Mutational analysis of an antibody Fv against a DUF5348 protein

The starting design was an antibody Fv modelled against a DUF5348 domain-containing protein from Bacillota.

Target: MFGILIFNGDRPDIALEDGTLYGGLHCGDCFRYYADGWLHVRLEYNEDEWVLVCHENPIPIKYGTQVNL

Starting design: VH: EVQLEESGGGLVTPGGSLRLSCAASGYTFSKSGMSWVRQTPEKRLEWVAFIRHDGSKKSYPDTVKGRFTISRDDAKNTLYLQMSSLQSEDTAMYYCTRIGWDDIAYWGRGTTLTVSS VL: QAVVTQESALTTSPGETVTLTCRSSTGAIIDGLVVNWVQEKPDHLFTGLIGAFGKRQAGVPVRFSGSLIGGKAALTITGAQTEDEAIYFCALLLRRQWVFGGGTKLTVL

Modelled complex:
Amino acid sequence: MFGILIFNGDRPDIALEDGTLYGGLHCGDCFRYYADGWLHVRLEYNEDEWVLVCHENPIPIKYGTQVNL
Amino acid sequence: EVQLEESGGGLVTPGGSLRLSCAASGYTFSKSGMSWVRQTPEKRLEWVAFIRHDGSKKSYPDTVKGRFTISRDDAKNTLYLQMSSLQSEDTAMYYCTRIGWDDIAYWGRGTTLTVSS
Amino acid sequence: QAVVTQESALTTSPGETVTLTCRSSTGAIIDGLVVNWVQEKPDHLFTGLIGAFGKRQAGVPVRFSGSLIGGKAALTITGAQTEDEAIYFCALLLRRQWVFGGGTKLTVL
């Protein structure tokens, strides 16, 4: 399922091509994230901010990025 | 070349029912989500209904949930809004819009609903 | 419930730069929130100007730009023209619903 990573006012979410939202991503959710190639990432909430974890390293979220679940 | 044309508005008394229609052209209707947005006499814009391209999901704000039903007929390229239990605060100009994941760029010219005694 | 607030009216002159703002009651409009800008001209003519992430819609003049400034969404018209006299609405996509601001009436004199 392909989409664009957005912030829905409460948490990270995915905007789908048909105008719907996935419905909110949660801590521990894993998906593919496009950053000069597809990365496998896990969403986490740490010290009052949402972050992605790739190979145990945190990376900042770039909203508008293409994702795949 | 996207064109949206609403119809079916009119004058109803409180508690009444009415169905709005929106004829769509200039794009592949069956692949787009659609919404209804209304503008009140006070010029406020309010989203009132959404339907997914395949009809599998519909959503409404609490102000109209249970009273309004959005539907689509892909064979006729037509969007509908069935409204029941109408109240004075439902008085507005009703627009159909084509929804992409990131925009509400295309609007019809609207159809007027007036709910009064 | 989110309330989206805009200036009620602004006046500018041809050739001037004017910025319209959009604020959410639920907090700062942060990067990642989907913000749209919509123009209403007489007679009930609505068109989308700016989609998510500052995307200008097809046919919209380059003088229109969308941005985030100080926790607010902003629509900037660089070199306003008389035909830009209109009502401008921002819309935020919050919790699966579009929430519209009250609209800013822009007068170009």
């Amino acid at each position: 399922m392909f989409g664009i990573l957005i912030f829905n006012g409460d948490r990270p979410d995915i905007a789908l091509e048909d105008g719907t939202l996935y419905g909110g991503l949660h801590c521990g959710d894993c998906f593919r994230y496009y950053a000069d190639g597809w990365l496998h990432v896990r969403l986490e909430y740490n010290e009052d901010e949402w972050v992605l974890v790739c190979h145990e390293n945190p990376i900042p979220i770039k909203y508008g990025t293409q994702v795949n679940l | 070349e996207v064109q949206l044309e609403e119809s079916g508005g009119g004058l109803v008394t409180p508690g009444g029912s009415l169905r709005l229609s929106c004829a769509a052209s200039g794009y592949t209707f069956s692949k787009s989500g659609m919404s209804w947005v209304r503008q009140t006499p006070e010029k406020r814009l309010e989203w009132v209904a959404f339907i997914r391209h395949d009809g599998s999901k519909k959503s409404y704000p609490d102000t109209v949930k249970g009273r309004f039903t959005i539907s689509r007929d892909d064979a006729k390229n037509t969007l509908y809004l069935q409204m029941s239990s109408l109240q004075s605060e439902d008085t507005a100009m009703y627009y159909c819009t084509r929804i992409g994941w990131d925009d509400i760029a295309y609007w019809g010219r609207g159809t007027t609903l007036t709910v009064s005694s | 419930q989110a309330v989206v607030t805009q200036e009620s009216a602004l006046t500018t002159s041809p050739g001037e730069t004017v910025t319209l703002t959009c604020r959410s009651s639920t907090g700062a409009i942060i990067d990642g929130l989907v913000v749209n800008w919509v123009q209403e001209k007489p007679d009930h003519l609505f068109t989308g100007l700016i989609g998510a992430f500052g995307k200008r819609q097809a046919g919209v003049p380059v003088r229109f730009s969308g941005s985030l400034i100080g926790g607010k969404a902003a629509l900037t018209i660089t070199g306003a023209q008389t035909e830009d006299e209109a009502i401008y609405f921002c819309a935020l996509l919050l919790r699966r619903q579009w929430v519209f601001g009250g609209g800013t009436k822009l007068t170009v004199l």

Numbering is sequential along each chain. Binder residues are labelled VH or VL, and unlabelled residues belong to the target. All structures and binding effects are computed estimates that would need confirmation by experiment.

In CDR-H2, VH F50, VH R52 and VH H53 gripped the target loop spanning D18 to T20, while VH W101 in CDR-H3 lay against strand residues I4 and A15. CDR-L1 ran alongside I6 and F7, with a backbone hydrogen bond from VL G32 to F7. VL F53 covered I6, Y63 and G64, and CDR-L3 reached N8, L21 and Y22. Each variant was compared with the reference, the best design up to that point.

The first mutation, VH R52→S, replaced an arginine that lay against D18 and T20 and formed a salt bridge with D18. The variant was predicted to be a much stronger binder and became the reference. Serine kept only the packing against D18. An exposed salt bridge often barely repays the cost of desolvating and ordering its partners, and the long arginine may also have crowded the loop.

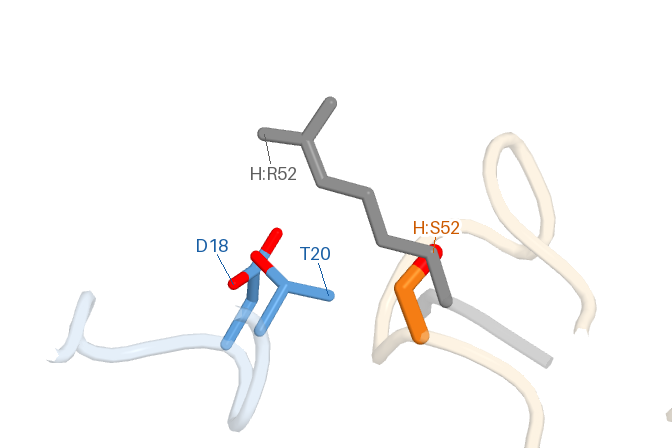
VH R52→S beside target D18 and T20, with the old side chain in gray, the new one in orange and target residues in blue. The close-ups each come from a single predicted structure, whose polar contacts are dashed; the discussion ignores those that don't recur across predictions.

In VL I30→L/F53→V/R96→I, the original residues contacted, in order, F7; I6, Y63 and G64; and L21 and the Y22 backbone. Computationally, this variant bound very unfavorably compared with the reference. No reliable binding mode emerged, so the loss could not be traced to any particular contact.

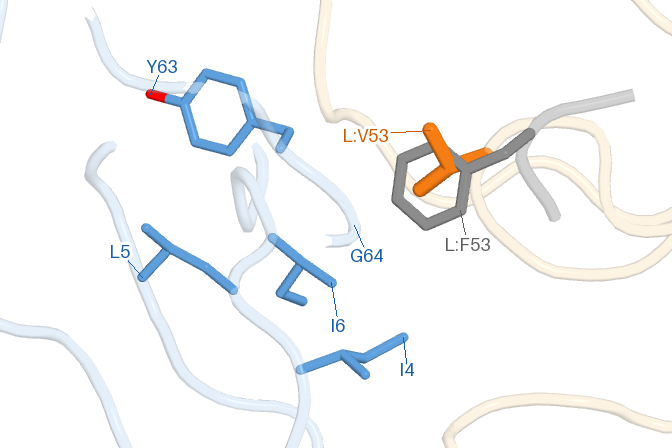
VL F53→V with target I4, L5, I6, Y63 and G64.

VH K57→S/D102→V replaced a lysine, which in the reference formed a salt bridge with D18 and a hydrogen bond with T20, and an aspartate with no stable contact. Together the mutations greatly tightened predicted binding, and both were carried forward. The serine only grazed T20, and the valine brushed I4 and A15. VH G33 and VH H53 gained hydrogen bonds to D18, including backbone bonds, although VL R96 lost its bond to Y22. The shorter side chain may have let the loop settle closer, and valine may suit the nonpolar strands better than a carboxylate, but the two effects were not separated.

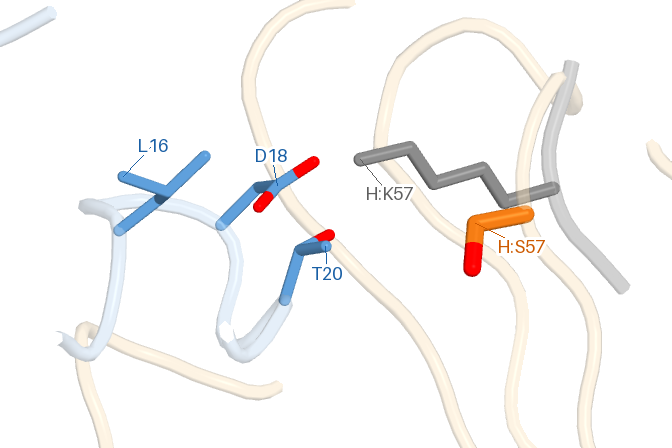
VH K57→S with target L16, D18 and T20.

VH G100→T/VL L33→N altered a glycine that skimmed E17 and a leucine resting on F7. The modelled interaction was essentially undisturbed, and the reference stayed. Threonine still only skimmed E17, while asparagine lightly touched F7 and G9. The leucine's packing therefore seemed dispensable, unless the threonine compensated.

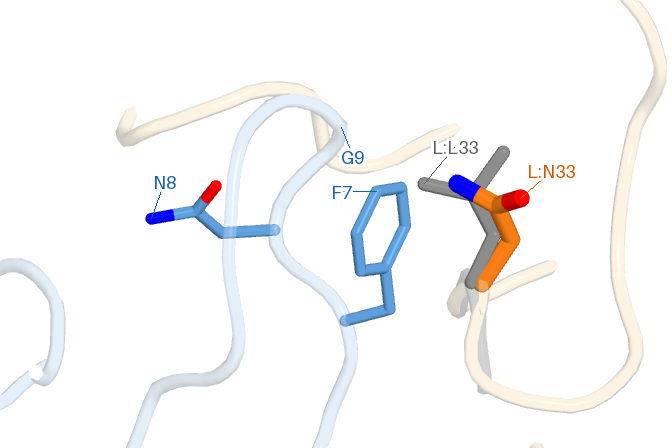
VL L33→N with target F7, N8 and G9.

VH S32→N/VL G32→M/VL F53→Y changed a serine at the edge of D18, the glycine bonded to the F7 backbone, and the ring covering I6, Y63 and G64. The prediction was a severe impairment. The complex could not be modelled with confidence, leaving the cause unresolved.

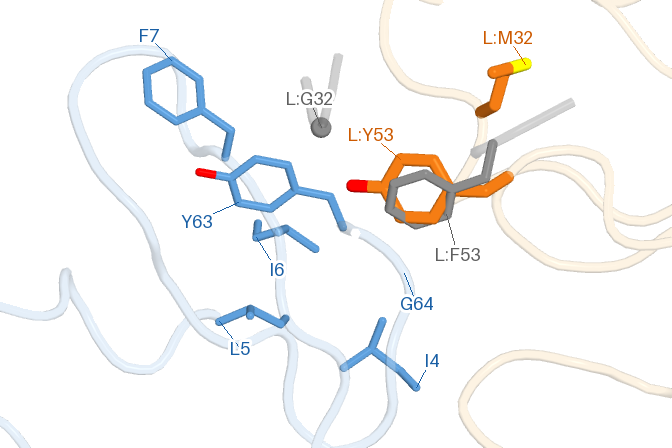
VL F53→Y and VL G32→M with target I4, L5, I6, F7, Y63 and G64.

VH H53→K replaced a histidine that packed against D18 and hydrogen-bonded to it through both backbone and side chain. The mutation was expected to leave the binder about equally potent at binding the target, and it was not adopted. Lysine kept the packing and the backbone bond but lost the side-chain bond, suggesting that the imidazole itself contributed little.

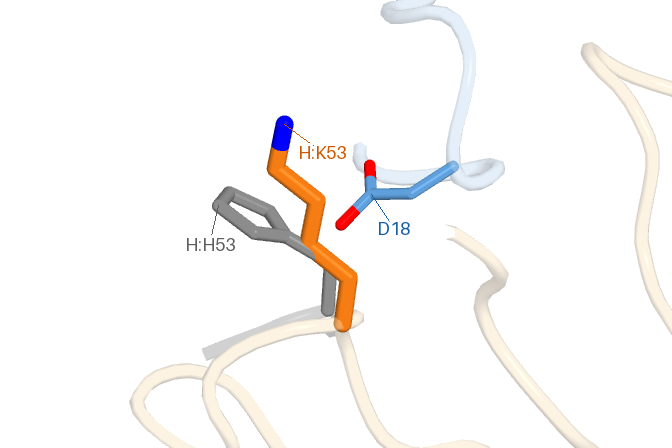
VH H53→K with target D18.

VH G100→H/VL I30→V/VL R96→G involved the glycine near E17, the isoleucine on F7, and an arginine that now lay against L21 and bonded to its backbone. This variant was a stronger binder in the predictions and became the reference. Histidine packed against E17, valine maintained the F7 contact, and the new glycine scarcely reached L21. VL F53 also lost contact with I6. The added packing on E17 is a plausible source of the gain, though no mutation was tested alone.

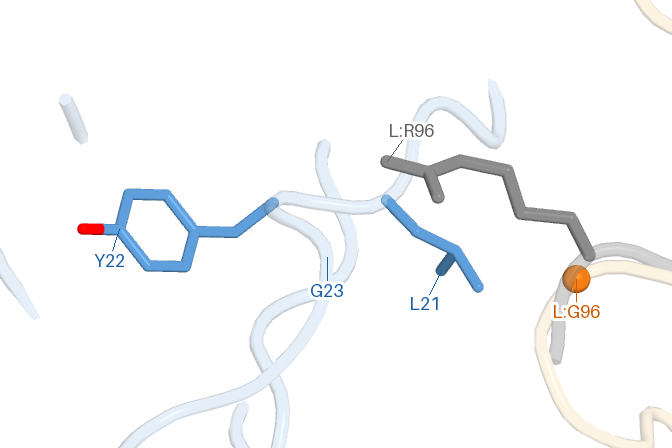
VL R96→G with target L21, Y22 and G23.

VH S52→Y/VH S57→T/VL V30→A enlarged the serines lying lightly against the D18–T20 loop and shortened the valine on F7. Computationally, the variant bound far less favorably than the reference. Tyrosine packed on T20 and bonded to the L21 backbone, threonine made no lasting contact, and alanine still met F7. However, VH F50 lost G19 and T20, and VH H53 lost its backbone bond to D18. The bulky tyrosine may have displaced the loop, so that its new contacts came at the expense of existing ones.

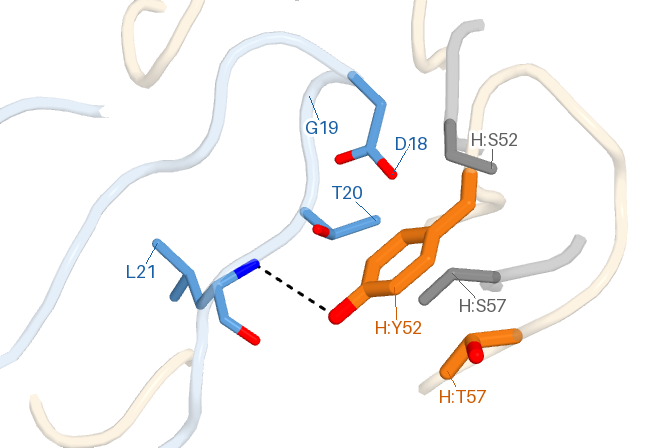
VH S52→Y and VH S57→T with target D18, G19, T20 and L21.

VH I99→V/VH W101→F/VL Q57→E changed an isoleucine grazing E17 to G19, the central tryptophan, and a glutamine with no steady contact. By now the tryptophan packed on G3, I4, A15, L16 and E17 and made backbone bonds with E17 and G19. The mutations preserved predicted binding, leaving the reference in place. Phenylalanine gave up A15 and the G19 bond but kept the rest, while the other positions remained peripheral. A smaller aromatic ring apparently covered enough of this patch.

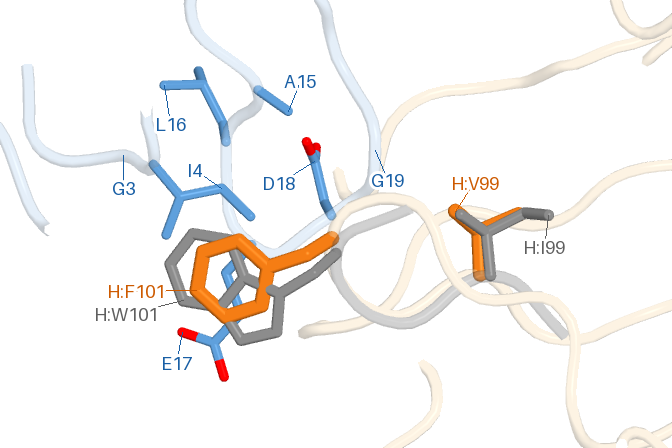
VH W101→F and VH I99→V with target G3, I4, A15, L16, E17, D18 and G19.

VH S57→T/VL D31→Y/VL R95→G replaced the serine near T20, an aspartate brushing F7 and Y63, and an arginine that packed on D10 and made a backbone bond with N8. The computed interaction was largely unchanged, and the reference stood. Threonine remained marginal, tyrosine packed on Y63 and bonded to its backbone, and glycine kept the N8 bond but lost D10. Gains and losses may have cancelled. The tolerance of threonine also suggested that it had not caused the earlier loss with VH S52→Y.

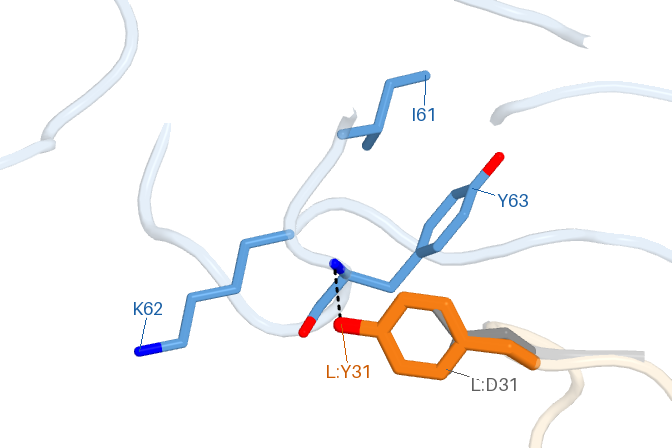
VL D31→Y with target I61, K62 and Y63.

In VH K31→P/VL G32→T/VL F53→M, the lysine had skimmed D18, the glycine had bonded to F7, and the phenylalanine had covered Y63 and G64. The model indicated a major impairment. Proline and methionine kept their predecessors' contacts, but threonine packed on F7 and Y63 without the backbone bond. VL V30 and VL L33 lost F7, and VH W101 lost its G19 bond. A side chain at VL position 32 may have pushed CDR-L1 off the strand.

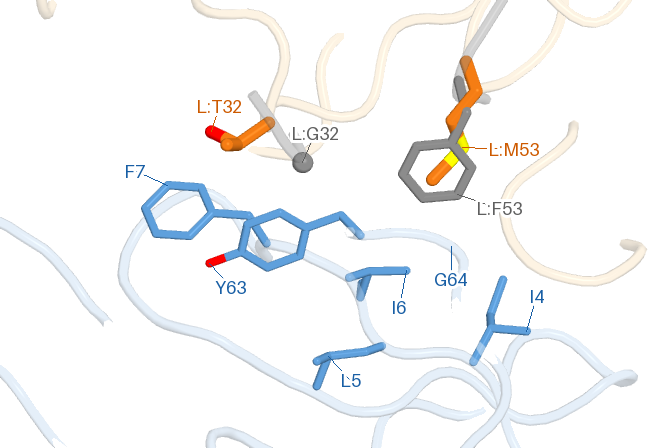
VL F53→M and VL G32→T with target I4, L5, I6, F7, Y63 and G64.

VH K31→N/F50→R changed the same lysine and the phenylalanine lying on G19 and T20. The variant was expected to bind about as well as the reference, which was retained. Asparagine still skimmed D18, arginine only brushed G19 and L21, and VL L33 gained contact with N8. An aromatic ring thus appeared unnecessary at VH position 50.

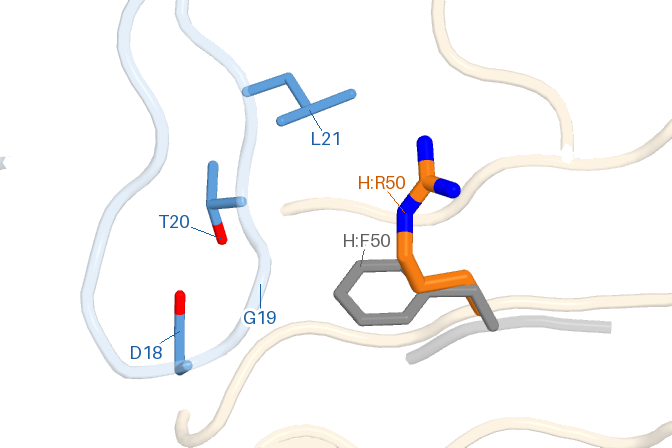
VH F50→R with target D18, G19, T20 and L21.

VH G33→E placed a side chain on the glycine whose backbone bonded to that of D18. This variant was predicted to be a much weaker binder. Glutamate packed on G19 and bonded to its backbone, but the original D18 bond disappeared. VH F50 lost G19 and T20, and VH H53 traded its backbone bond for a different bond to D18. The side chain probably intruded on the loop's space, and its charge may have been unwelcome near E17 and D18.

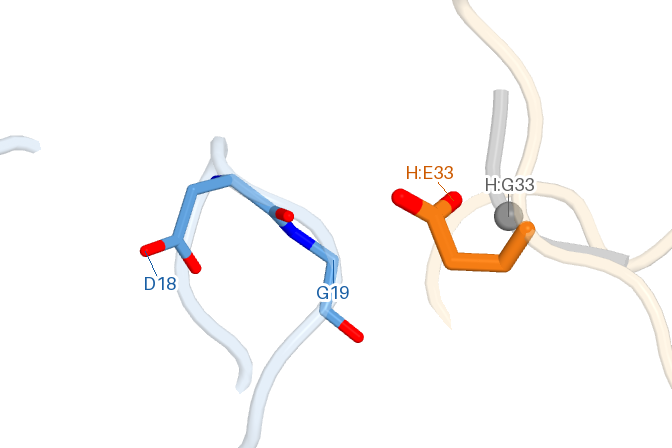
VH G33→E with target D18 and G19.

VL D31→G/G32→Q/V34→K altered the aspartate near F7 and Y63, the glycine bonded to F7, and the valine on I6. Computationally, it compared very poorly with the reference. Glutamine lay against F7 and Y63 without the backbone bond, and neither the new glycine nor the lysine held a contact. VH V102 reached I6, but VH W101 lost its G19 bond. Both disrupted backbone pairing and a charge beside nonpolar I6 could have contributed.

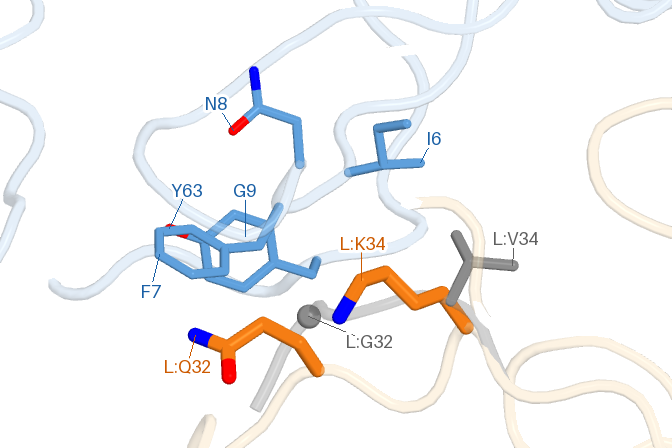
VL G32→Q and VL V34→K with target I6, F7, N8, G9 and Y63.

VH W101→S/VL G32→Y replaced the tryptophan spanning G3, I4 and A15 to E17, along with the glycine bonded to F7. The mutations loosened predicted binding. Serine retained only the E17 backbone bond, and tyrosine exchanged the F7 bond for packing on F7 and Y63. CDR-L3 gained contacts with N8 as VL L93 left L21. Loss of the ring's packing or of the F7 bond could explain the decline.

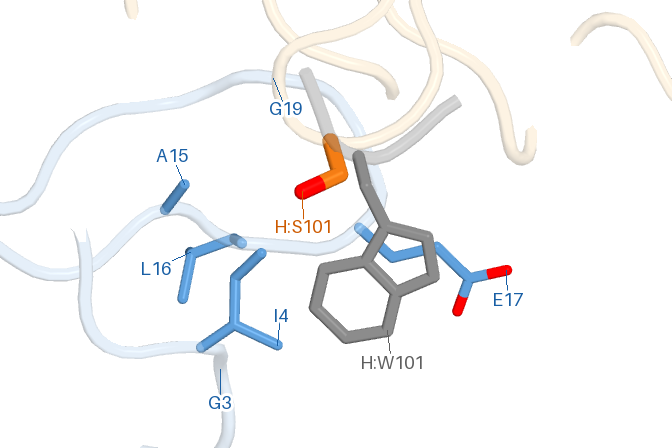
VH W101→S with target G3, I4, A15, L16, E17 and G19.

VH F50→T/VL G32→N/VL R95→K changed the ring on G19 and T20, the glycine bonded to F7, and the arginine contacting N8 and D10. In the model, the interaction was badly undermined. Threonine made no stable contact, whereas lysine reproduced those of arginine. Asparagine kept the F7 bond and packed on F7 and Y63, yet VL V30 lost F7 and VL L93 lost L21. Keeping that bond was evidently not enough, perhaps because the added side chain still disturbed neighboring packing.

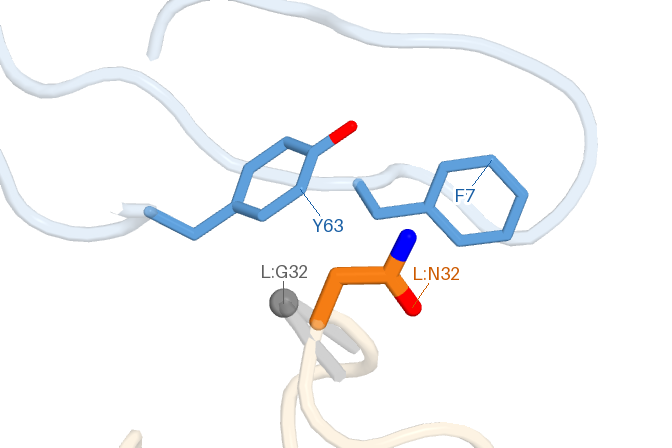
VL G32→N with target F7 and Y63.

VL D31→S replaced the aspartate at the fringe of F7 and Y63. The predicted effect was a wash, and the reference remained. Serine made the same glancing contacts, suggesting that the charge mattered little.

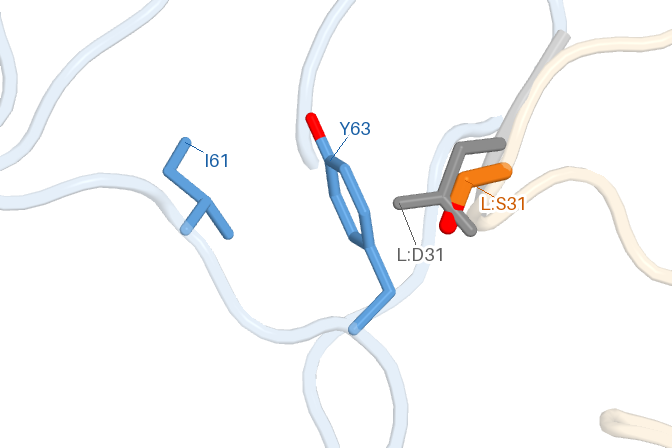
VL D31→S with target I61 and Y63.

VH G33→Y put an aromatic ring on the glycine paired with the D18 backbone. The mutation was expected to make the binder far less potent at binding the target. Tyrosine packed on D18 and G19 and bonded to the backbones of E17 and G19. However, the original backbone bond vanished, VH H53 lost its bonds to D18, and VH F50 lost T20. Since glutamate and neutral tyrosine both impaired predicted binding, bulk was a likelier common cause than charge.

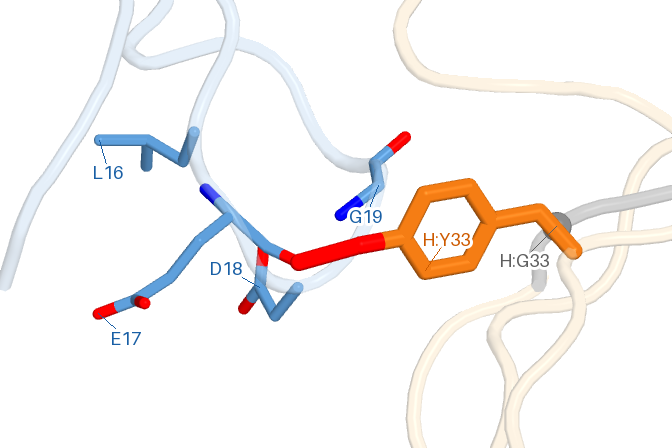
VH G33→Y with target L16, E17, D18 and G19.

The best design overall combined VH R52→S/K57→S/G100→H/D102→V with VL I30→V/R96→G. It had a confidently modelled interface and was predicted to bind far better than the starting design.

Final design: VH: EVQLEESGGGLVTPGGSLRLSCAASGYTFSKSGMSWVRQTPEKRLEWVAFISHDGSSKSYPDTVKGRFTISRDDAKNTLYLQMSSLQSEDTAMYYCTRIHWVDIAYWGRGTTLTVSS VL: QAVVTQESALTTSPGETVTLTCRSSTGAIVDGLVVNWVQEKPDHLFTGLIGAFGKRQAGVPVRFSGSLIGGKAALTITGAQTEDEAIYFCALLLRGQWVFGGGTKLTVL

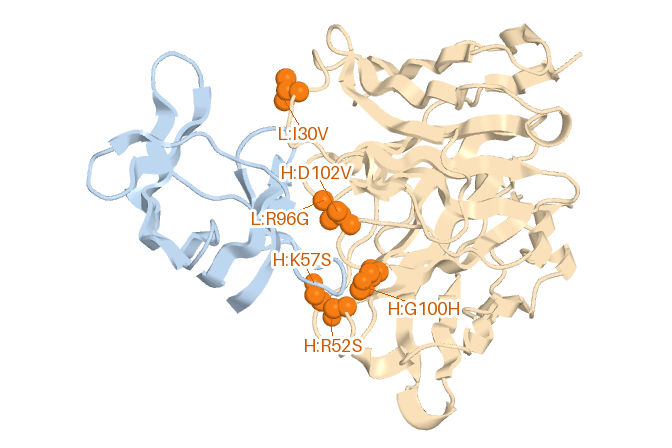
The final complex, with the target in pale blue, the binder in pale orange and side chains that differ from the start as orange spheres.

Overall, the predictions favor close backbone contact with the E17–T20 loop, through VH G33, VH H53 and VH W101. VH position 33 should stay glycine, and small residues suit VH positions 52 and 57, even at the cost of salt bridges to D18. An aromatic ring at VH position 101 is favored over G3, I4 and L16, with histidine at VH position 100 against E17 and valine at VH position 102 as parts of improved combinations.

Along I6 and F7, the predictions favor VL G32 flanked by aliphatic residues at VL positions 30 and 34, with VL F53 over Y63 and G64. Every variant that replaced VL G32 or VL F53 fared worse, although each carried other mutations. The N8 bond at VL position 95 needs no side chain, and VH position 53 and VL position 31 tolerate substitution. The main thing to avoid is added bulk where the binder backbone meets the target, even when the larger side chain makes new contacts of its own.